# Shaping a nanobody against a KTSC domain

The target is a KTSC domain-containing protein from Solirubrobacter.

Target sequence: MKRVEWQPCSSAAIDRYRYRAGALEIVFADSDEYYTFPCSEMLYEEFLVAPSKGRFVNGVLKPHAETLGWTPTPKPL

Starting nanobody: EVQLQASGGGLVQPGGSLRLSCAASGIILSNYMVSWYRQAPGKQREVVATILLRGHTLYQDSVEGRFTISRDMAKNTVYLQMNSLKPEDTAVYFCNADDLSPSGTQYWGQGTQVTVSS

Backbone model:
């Protein structure tokens, strides 16, 4: 298993993110926790080019998780 | 002035097909995330299909395999092809364009009624 490093994010809403194996992990600003979102490689490419990654989480990733019956649960860093 | 015009709804029998169109003026739709929503009587509005900035598509599980969202950049129009329609697909359908910018600019079209009944 390759170790995947956290990527810093220059967003007011998101501190850093990490992608692996169909999942996008996000640490929100001022948080000691991360959330995991179902995310295909193609959807991750859309996240990377989004004008606002925070808006992408709220407008795309959260609704997508809901359509899959997924409830993102925070986990400690 | 920005306008989204959703059209193509109608009355069809179960198993039938319809194609909805969302034509835009005042914006270039390929610069937006475009989604189709629907709202059935007594229910909350729900997202059905989305096409993202790079063209990736997302679908609600209940319509995947039956509905296809696509765009025609030359006509500045996004389509929802609906095949194998079921009575449960009966709703008013709306298109939405969201630029996913920090300012959060969104536009909504007027609804178009889809009715599936025998």
């Amino acid at each position: 298993m390759k170790r995947v490093e956290w990527q810093p994010c220059s967003s007011a809403a998101i501190d850093r993110y990490r992608y692996r194996a169909g999942a996008l992990e996000i640490v929100f600003a001022d948080s000691d926790e991360y959330y995991t979102f179902p995310c295909s490689e193609m959807l991750y490419e859309e996240f990377l080019v989004a004008p606002s990654k925070g808006r992408f989480v709220n407008g795309v990733l959260k609704p997508h998780a809901e359509t899959l019956g997924w409830t993102p649960t925070p986990k400690p860093l | 002035e920005v306008q989204l015009q959703a059209s193509g709804g109608g009355l069809v029998q179960p198993g039938g097909s319809l194609r909805l169109s969302c034509a835009a003026s005042g914006i270039i739709l390929s610069n937006y995330m475009v989604s189709w929503y629907r709202q059935a009587p007594g229910k909350q509005r729900e997202v059905v299909a989305t096409i993202l900035l790079r063209g990736h598509t997302l679908y609600q599980d209940s319509v995947e395999g039956r509905f296809t969202i696509s765009r025609d950049m030359a006509k500045n129009t996004v389509y929802l092809q609906m095949n194998s329609l079921k009575p449960e697909d009966t709703a008013v359908y709306f298109c939405n364009a969201d630029d996913l910018s920090p300012s959060g600019t969104q536009y909504w079209g007027q609804g178009t009624q889809v009715t599936v009944s025998s």

The site spans a helical stretch of the target from Met42 to Val49, loop residues Pro51 and Ser52, and further helical residues including Arg55, Phe56, Val60 and His64. The binder meets it mainly through CDR2 and CDR3. Numbering runs sequentially along each chain, not by an antibody scheme.

All structures and binding effects here are computed and would need confirming by experiment. Every edit is to the binder, and each variant is made from the running best and compared with it.

## The CDR2 and CDR3 loops

Does changing arginine 54 to asparagine weaken or strengthen the binder's grip?

Result: It greatly weakens the predicted grip. In CDR2, Arg54 lies against target Glu46 and Val49 and hydrogen-bonds to Glu46 through its backbone. The variant has no reliable pose, but short, polar asparagine probably cannot replace arginine's long hydrocarbon stem.

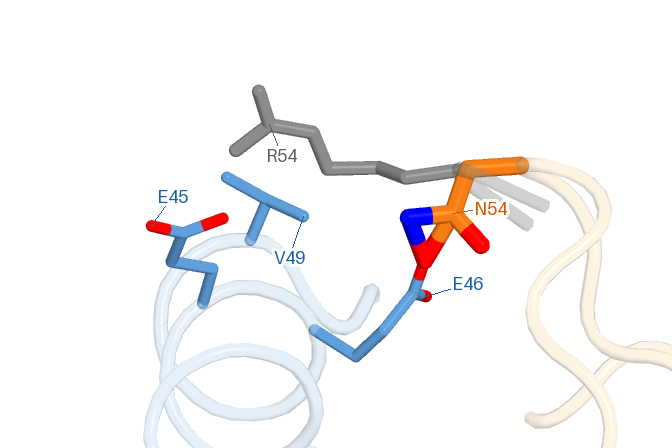
Arginine 54 to asparagine beside target Glu45, Glu46 and Val49, with the old side chain gray, the new one orange and the target's residues blue. Each close-up shows one of several predicted models, with close polar atoms joined by dashes; the text counts only contacts that most of the models share.

Will the target be bound less tightly after changing leucine 100 to asparagine?

Result: Yes, less tightly, by prediction. Leu100 in CDR3 rests on target Phe56 and forms a backbone-to-backbone hydrogen bond with target Ser52. The new pose is uncertain, though a polar amide is plausibly a poorer neighbour for that aromatic ring.

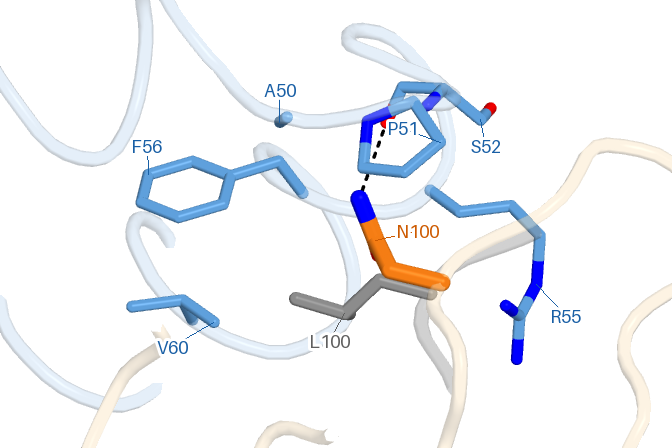
Leucine 100 to asparagine near target Ser52, Arg55 and Phe56.

Is it true that changing leucine 52 to valine, histidine 56 to proline and glycine 104 to aspartate gives poorer binding?

Result: Yes, modelled binding is poorer, and the pose is unresolved. Binder Leu52 sits against target Glu46 and Val60, binder His56 touches Met42, Leu43 and Glu46, and Gly104 only grazes target Arg55. Proline lacks the amide hydrogen likely needed for His56's backbone bond to Glu46, but the three effects cannot be separated.

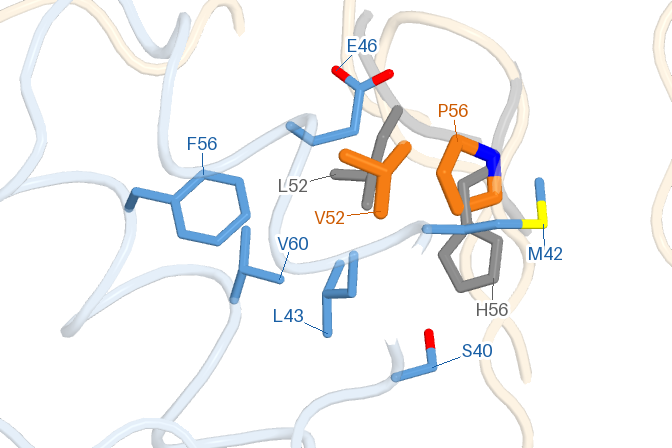
Histidine 56 to proline and leucine 52 to valine near target Leu43, Glu46 and Val60.

Is the variant with leucine 53 to tyrosine, leucine 100 to phenylalanine and serine 101 to threonine a stronger binder?

Result: No, it is predicted to be weaker. Leu53 contacts target Pro51, Leu100 contacts target Phe56, and Ser101 bonds to target Arg55 through its backbone. Each replacement is bulkier, so crowding is possible, but no dependable pose shows it.

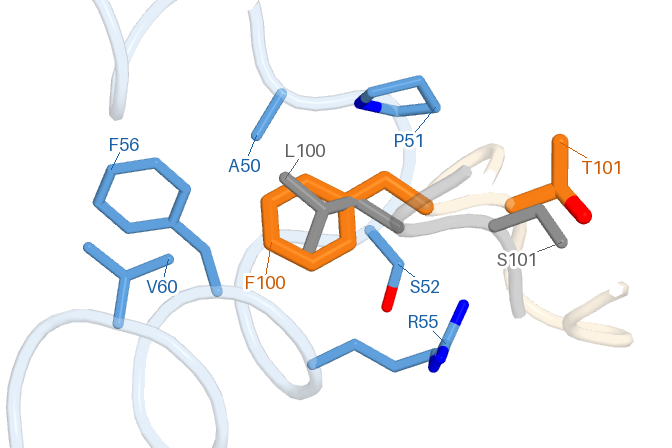
Leucine 100 to phenylalanine and serine 101 to threonine near target Ser52, Arg55 and Phe56.

Does changing leucine 53 to valine, leucine 58 to methionine and serine 101 to glycine loosen or tighten the grip?

Result: It tightens the computed grip, and this variant becomes the running best. Val53 and Gly101 keep their backbone bonds to target Glu46 and Arg55, though Val53 no longer reaches Pro51. Flexible Met58 trades target Leu43 for Val60 while staying against His64.

Elsewhere, binder Leu52 gains target Phe56, while binder His56 loses target Met42 and Pro102 loses target Ser52. The loops may settle better onto the hydrophobic surface, but no single edit can take the credit.

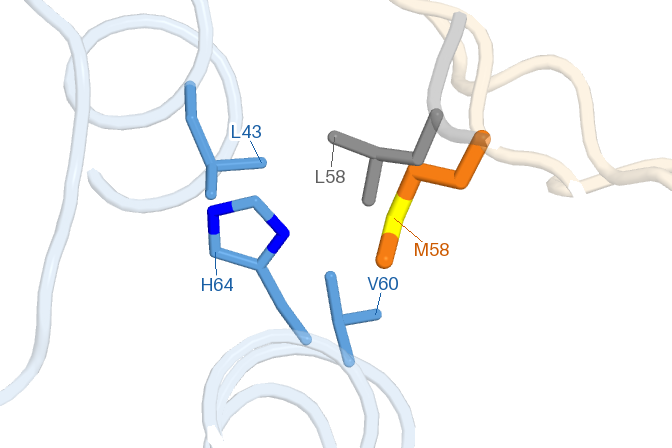
Leucine 58 to methionine among target Leu43, Val60 and His64.

## CDR3 near target Arg55, and CDR1 near Val60

Will the target be held less tightly after changing valine 53 to asparagine, leucine 100 to methionine and glycine 101 to tryptophan?

Result: Yes, far less tightly in the prediction. The original residues make backbone bonds to target Glu46, Ser52 and Arg55, respectively. Tryptophan in place of glycine could disturb CDR3, but the pose is unreliable and the other edits may contribute.

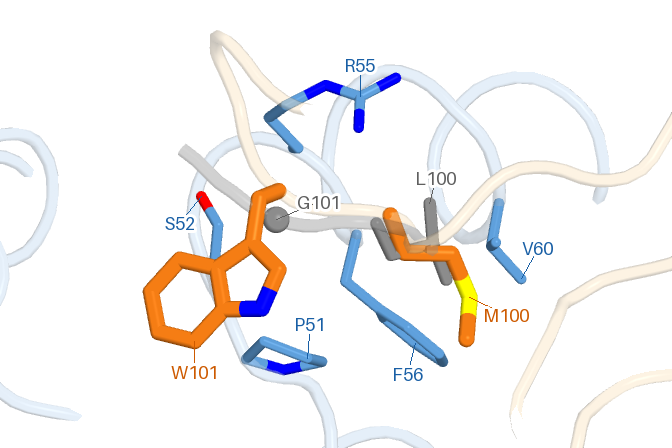
Leucine 100 to methionine and glycine 101 to tryptophan, overlaid on the earlier design's pose near target Ser52, Arg55 and Phe56.

Is it true that the glycine 101 to tyrosine variant binds more poorly than the running best?

Result: Yes, it is expected to bind much more poorly. Tyr101 keeps the backbone bond to target Arg55 and adds contact with Pro51, while binder His56 and Pro102 regain target Met42 and Ser52. These contacts do not explain the loss; perhaps the loop accommodates a small residue more easily.

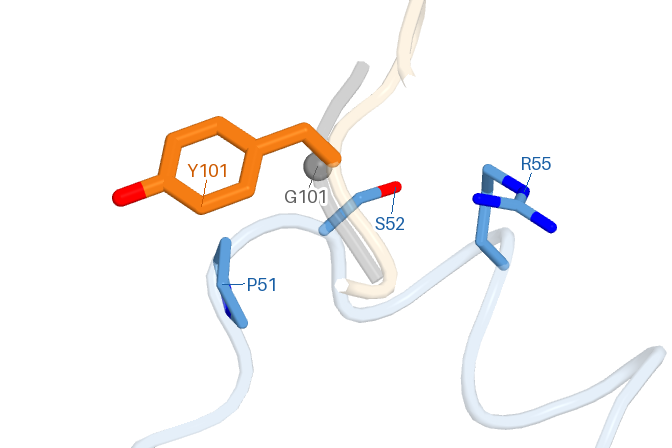
Glycine 101 to tyrosine beside target Pro51, Ser52 and Arg55.

Is the methionine 33 to leucine variant a stronger binder?

Result: No, it is a far weaker one in the model, with no trustworthy pose. Met33 in CDR1 only brushes target Val60 in the running best, too little to explain the change. Its unbranched chain may help support the neighbouring loops.

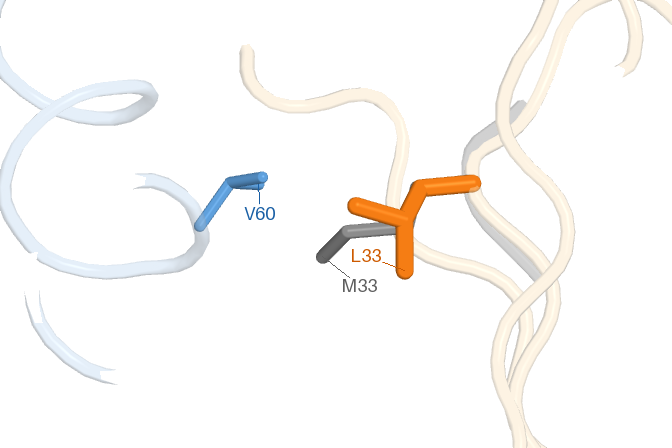
Methionine 33 to leucine near target Val60.

## Around target Glu46 and Phe56

Does changing arginine 54 to leucine weaken or strengthen the grip?

Result: It strengthens the predicted grip, giving a new running best. Arg54 has by now formed a salt bridge with target Glu45. Leucine gives that up but keeps the packing against Glu45, Glu46 and Val49 and the backbone bond to Glu46. Compact hydrophobic cover seems worth more here than a charge pair that competes with water.

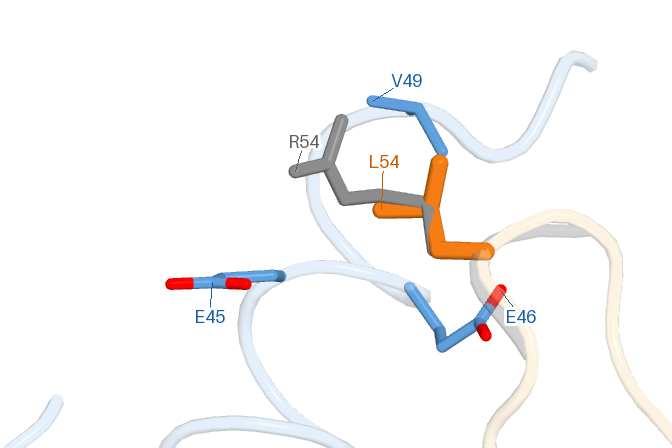
Arginine 54 to leucine against target Glu45, Glu46 and Val49.

Will the target be bound less tightly after changing leucine 54 to phenylalanine?

Result: Yes, computed binding is much looser. Phe54 touches the same target residues, Glu45, Glu46 and Val49, and retains the backbone bond, so the contacts offer no explanation. A flat, rigid ring may fit this surface less well than leucine.

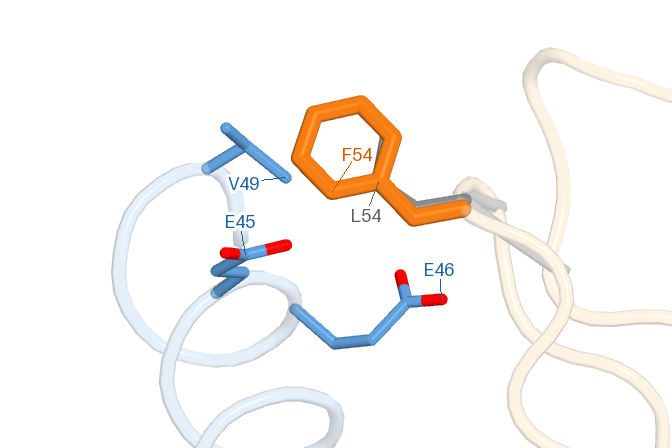
Leucine 54 to phenylalanine against target Glu45, Glu46 and Val49.

Is it true that the histidine 56 to serine variant binds more poorly?

Result: No, predicted binding is comparable, and the running best keeps histidine. Ser56 loses contact with target Leu43 but holds the backbone bond to Glu46 and adds another hydrogen bond to it. The polar gain may offset the lost packing.

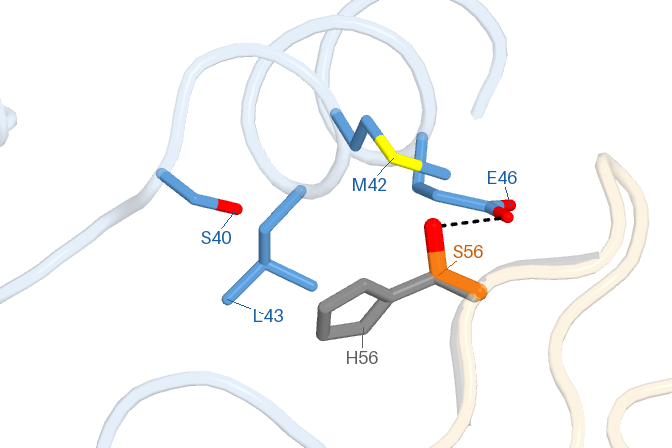
Histidine 56 to serine near target Met42, Leu43 and Glu46.

Is the variant with leucine 52 to tryptophan, leucine 100 to phenylalanine and glycine 101 to aspartate a stronger binder?

Result: No, it is modelled as much weaker. Trp52 adds target Leu43 to its contacts, Phe100 gains target Arg55, Phe56 and Val60, and Asp101 keeps the backbone bond to Arg55. However, binder Gly55 and His56 lose their backbone bonds to target Glu46, and His56 shifts from Leu43 toward Met42 and Glu45. Added bulk may displace CDR2, though which edit is responsible is unknown.

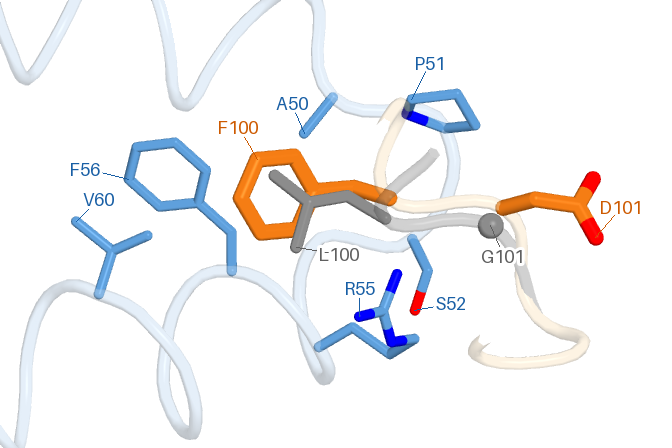
Leucine 100 to phenylalanine and glycine 101 to aspartate near target Arg55, Phe56 and Val60.

Does changing leucine 54 to asparagine, leucine 100 to phenylalanine and glycine 104 to tryptophan loosen or tighten the grip?

Result: It sharply loosens the expected grip and leaves the pose in doubt. The edits replace leucine's cover of target Val49 with a polar group and enlarge residues near target Ser52 and Arg55. Asn54 alone fared badly earlier, making it a suspect, though the CDR3 edits may also matter.

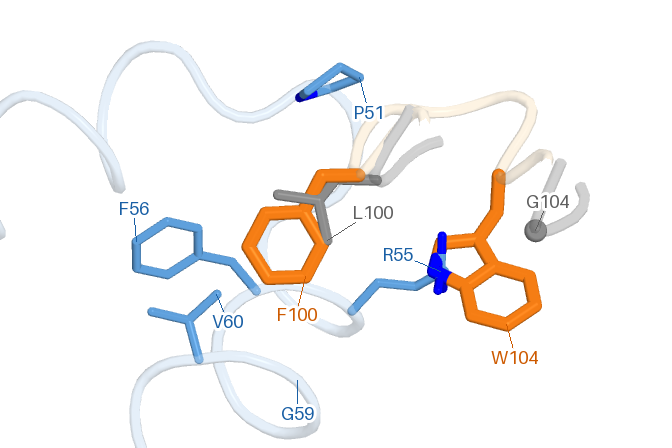
Leucine 100 to phenylalanine and glycine 104 to tryptophan, overlaid on the earlier design's pose near target Arg55, Phe56 and Val60.

Will the target be held less tightly after changing leucine 54 to tryptophan?

Result: Yes, far less tightly by prediction. Leucine lies against target Glu45, Glu46 and Val49, whereas the tryptophan variant cannot be placed with confidence. Its double ring is probably too broad for this spot.

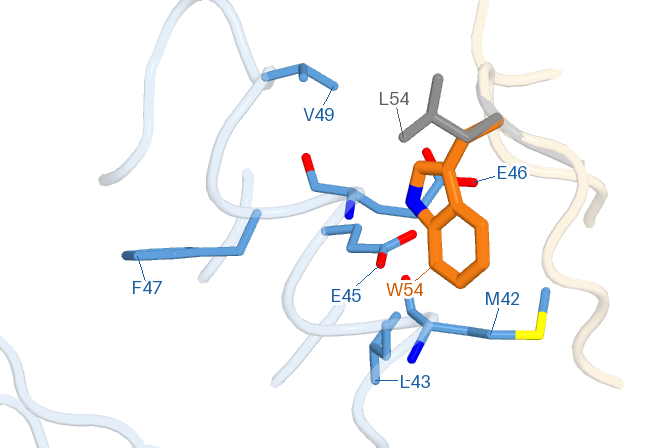
Leucine 54 to tryptophan, overlaid on the earlier design's pose near target Glu45, Glu46 and Val49.

Is it true that the leucine 54 to tyrosine variant binds more poorly?

Result: Yes, much more poorly in the model. Tyr54 preserves leucine's contacts, and binder His56 gains target Met42, so no lost contact accounts for it. Together with phenylalanine and tryptophan, this suggests that aromatic shape is unsuitable here.

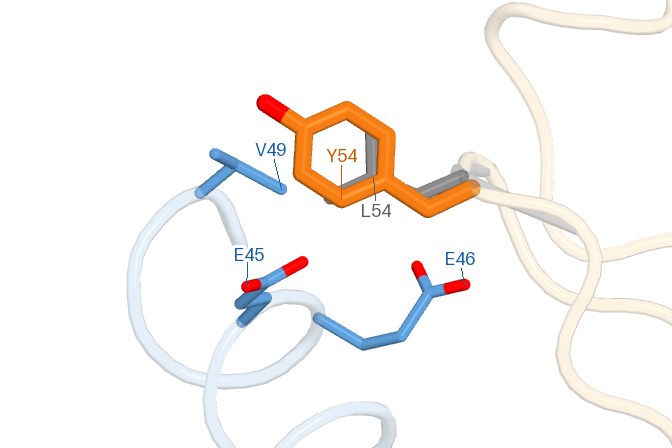
Leucine 54 to tyrosine against target Glu45, Glu46 and Val49.

Is the histidine 56 to phenylalanine variant a stronger binder?

Result: Yes, it is predicted to be stronger and becomes the running best. Binder Phe56 keeps the contacts with target Leu43 and Glu46, including the backbone bond, and extends to Met42 and His64. A nonpolar ring likely covers this largely hydrophobic patch better than either histidine or serine.

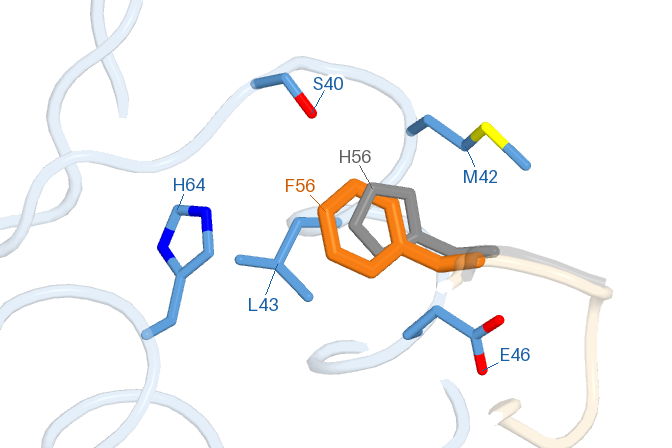
Histidine 56 to phenylalanine among target Met42, Leu43, Glu46 and His64.

## The charge pair at target Arg55

Does changing aspartate 98 to glutamate weaken or strengthen the grip?

Result: It weakens the computed grip, so aspartate stays. Asp98 in CDR3 forms a salt bridge with target Arg55, which Glu98 scarcely reaches. New contacts with Arg55 from binder Leu100 and Pro102 do not make up the difference. The charge is unchanged, so the longer side chain probably misplaces it.

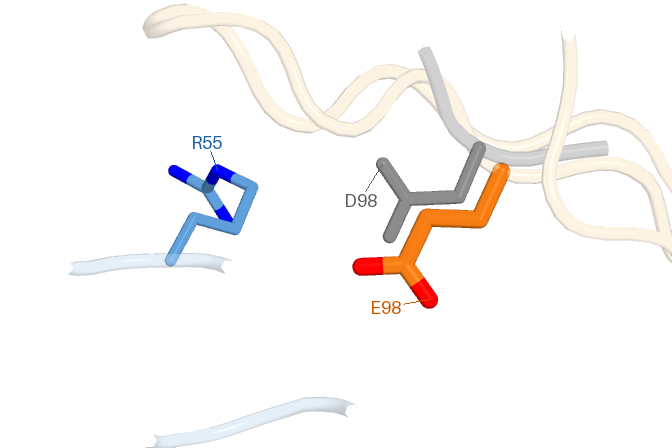
Aspartate 98 to glutamate beside target Arg55.

## The whole interface

The best design overall carries leucine 53 to valine, arginine 54 to leucine, histidine 56 to phenylalanine, leucine 58 to methionine and serine 101 to glycine. Its predicted binding is far better than the starting nanobody's, and its interface is modelled with confidence.

Final sequence: EVQLQASGGGLVQPGGSLRLSCAASGIILSNYMVSWYRQAPGKQREVVATILVLGFTMYQDSVEGRFTISRDMAKNTVYLQMNSLKPEDTAVYFCNADDLGPSGTQYWGQGTQVTVSS

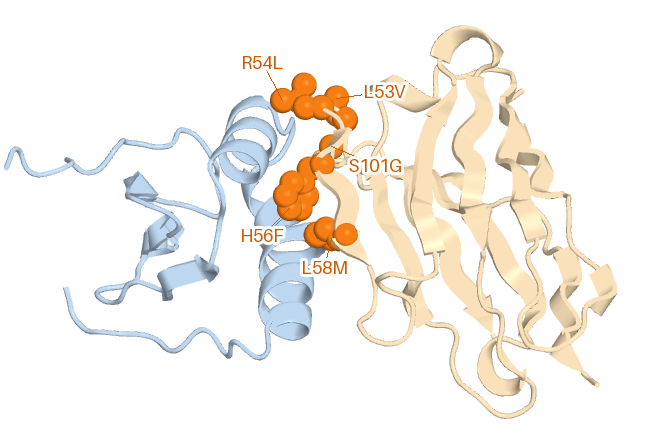
The final complex, with the target pale blue, the binder pale orange and the side chains that differ from the start as orange spheres.

## What this target wants

The predictions favor a CDR2 whose backbone, from binder positions 53 to 56, hydrogen-bonds to target Glu46. Around that anchor, they favor leucine at 54 against target Val49 and phenylalanine at 56 over Met42, Leu43 and His64. Binder Leu52 and Met58 extend the hydrophobic cover toward target Val60, although Met58, Val53 and Gly101 are supported only as a group.

In CDR3, the favored arrangement pairs binder Asp98 and Asp99 with target Arg55, keeps leucine at 100 with its backbone bonded to target Ser52, and has a small residue at 101. Methionine is preferred to leucine at binder position 33.

The predictions argue against aromatics or asparagine at 54, asparagine at 100, tyrosine at 101 and a longer acid at 98. They also caution against added bulk that pulls CDR2 away from target Glu46, even when it creates new contacts.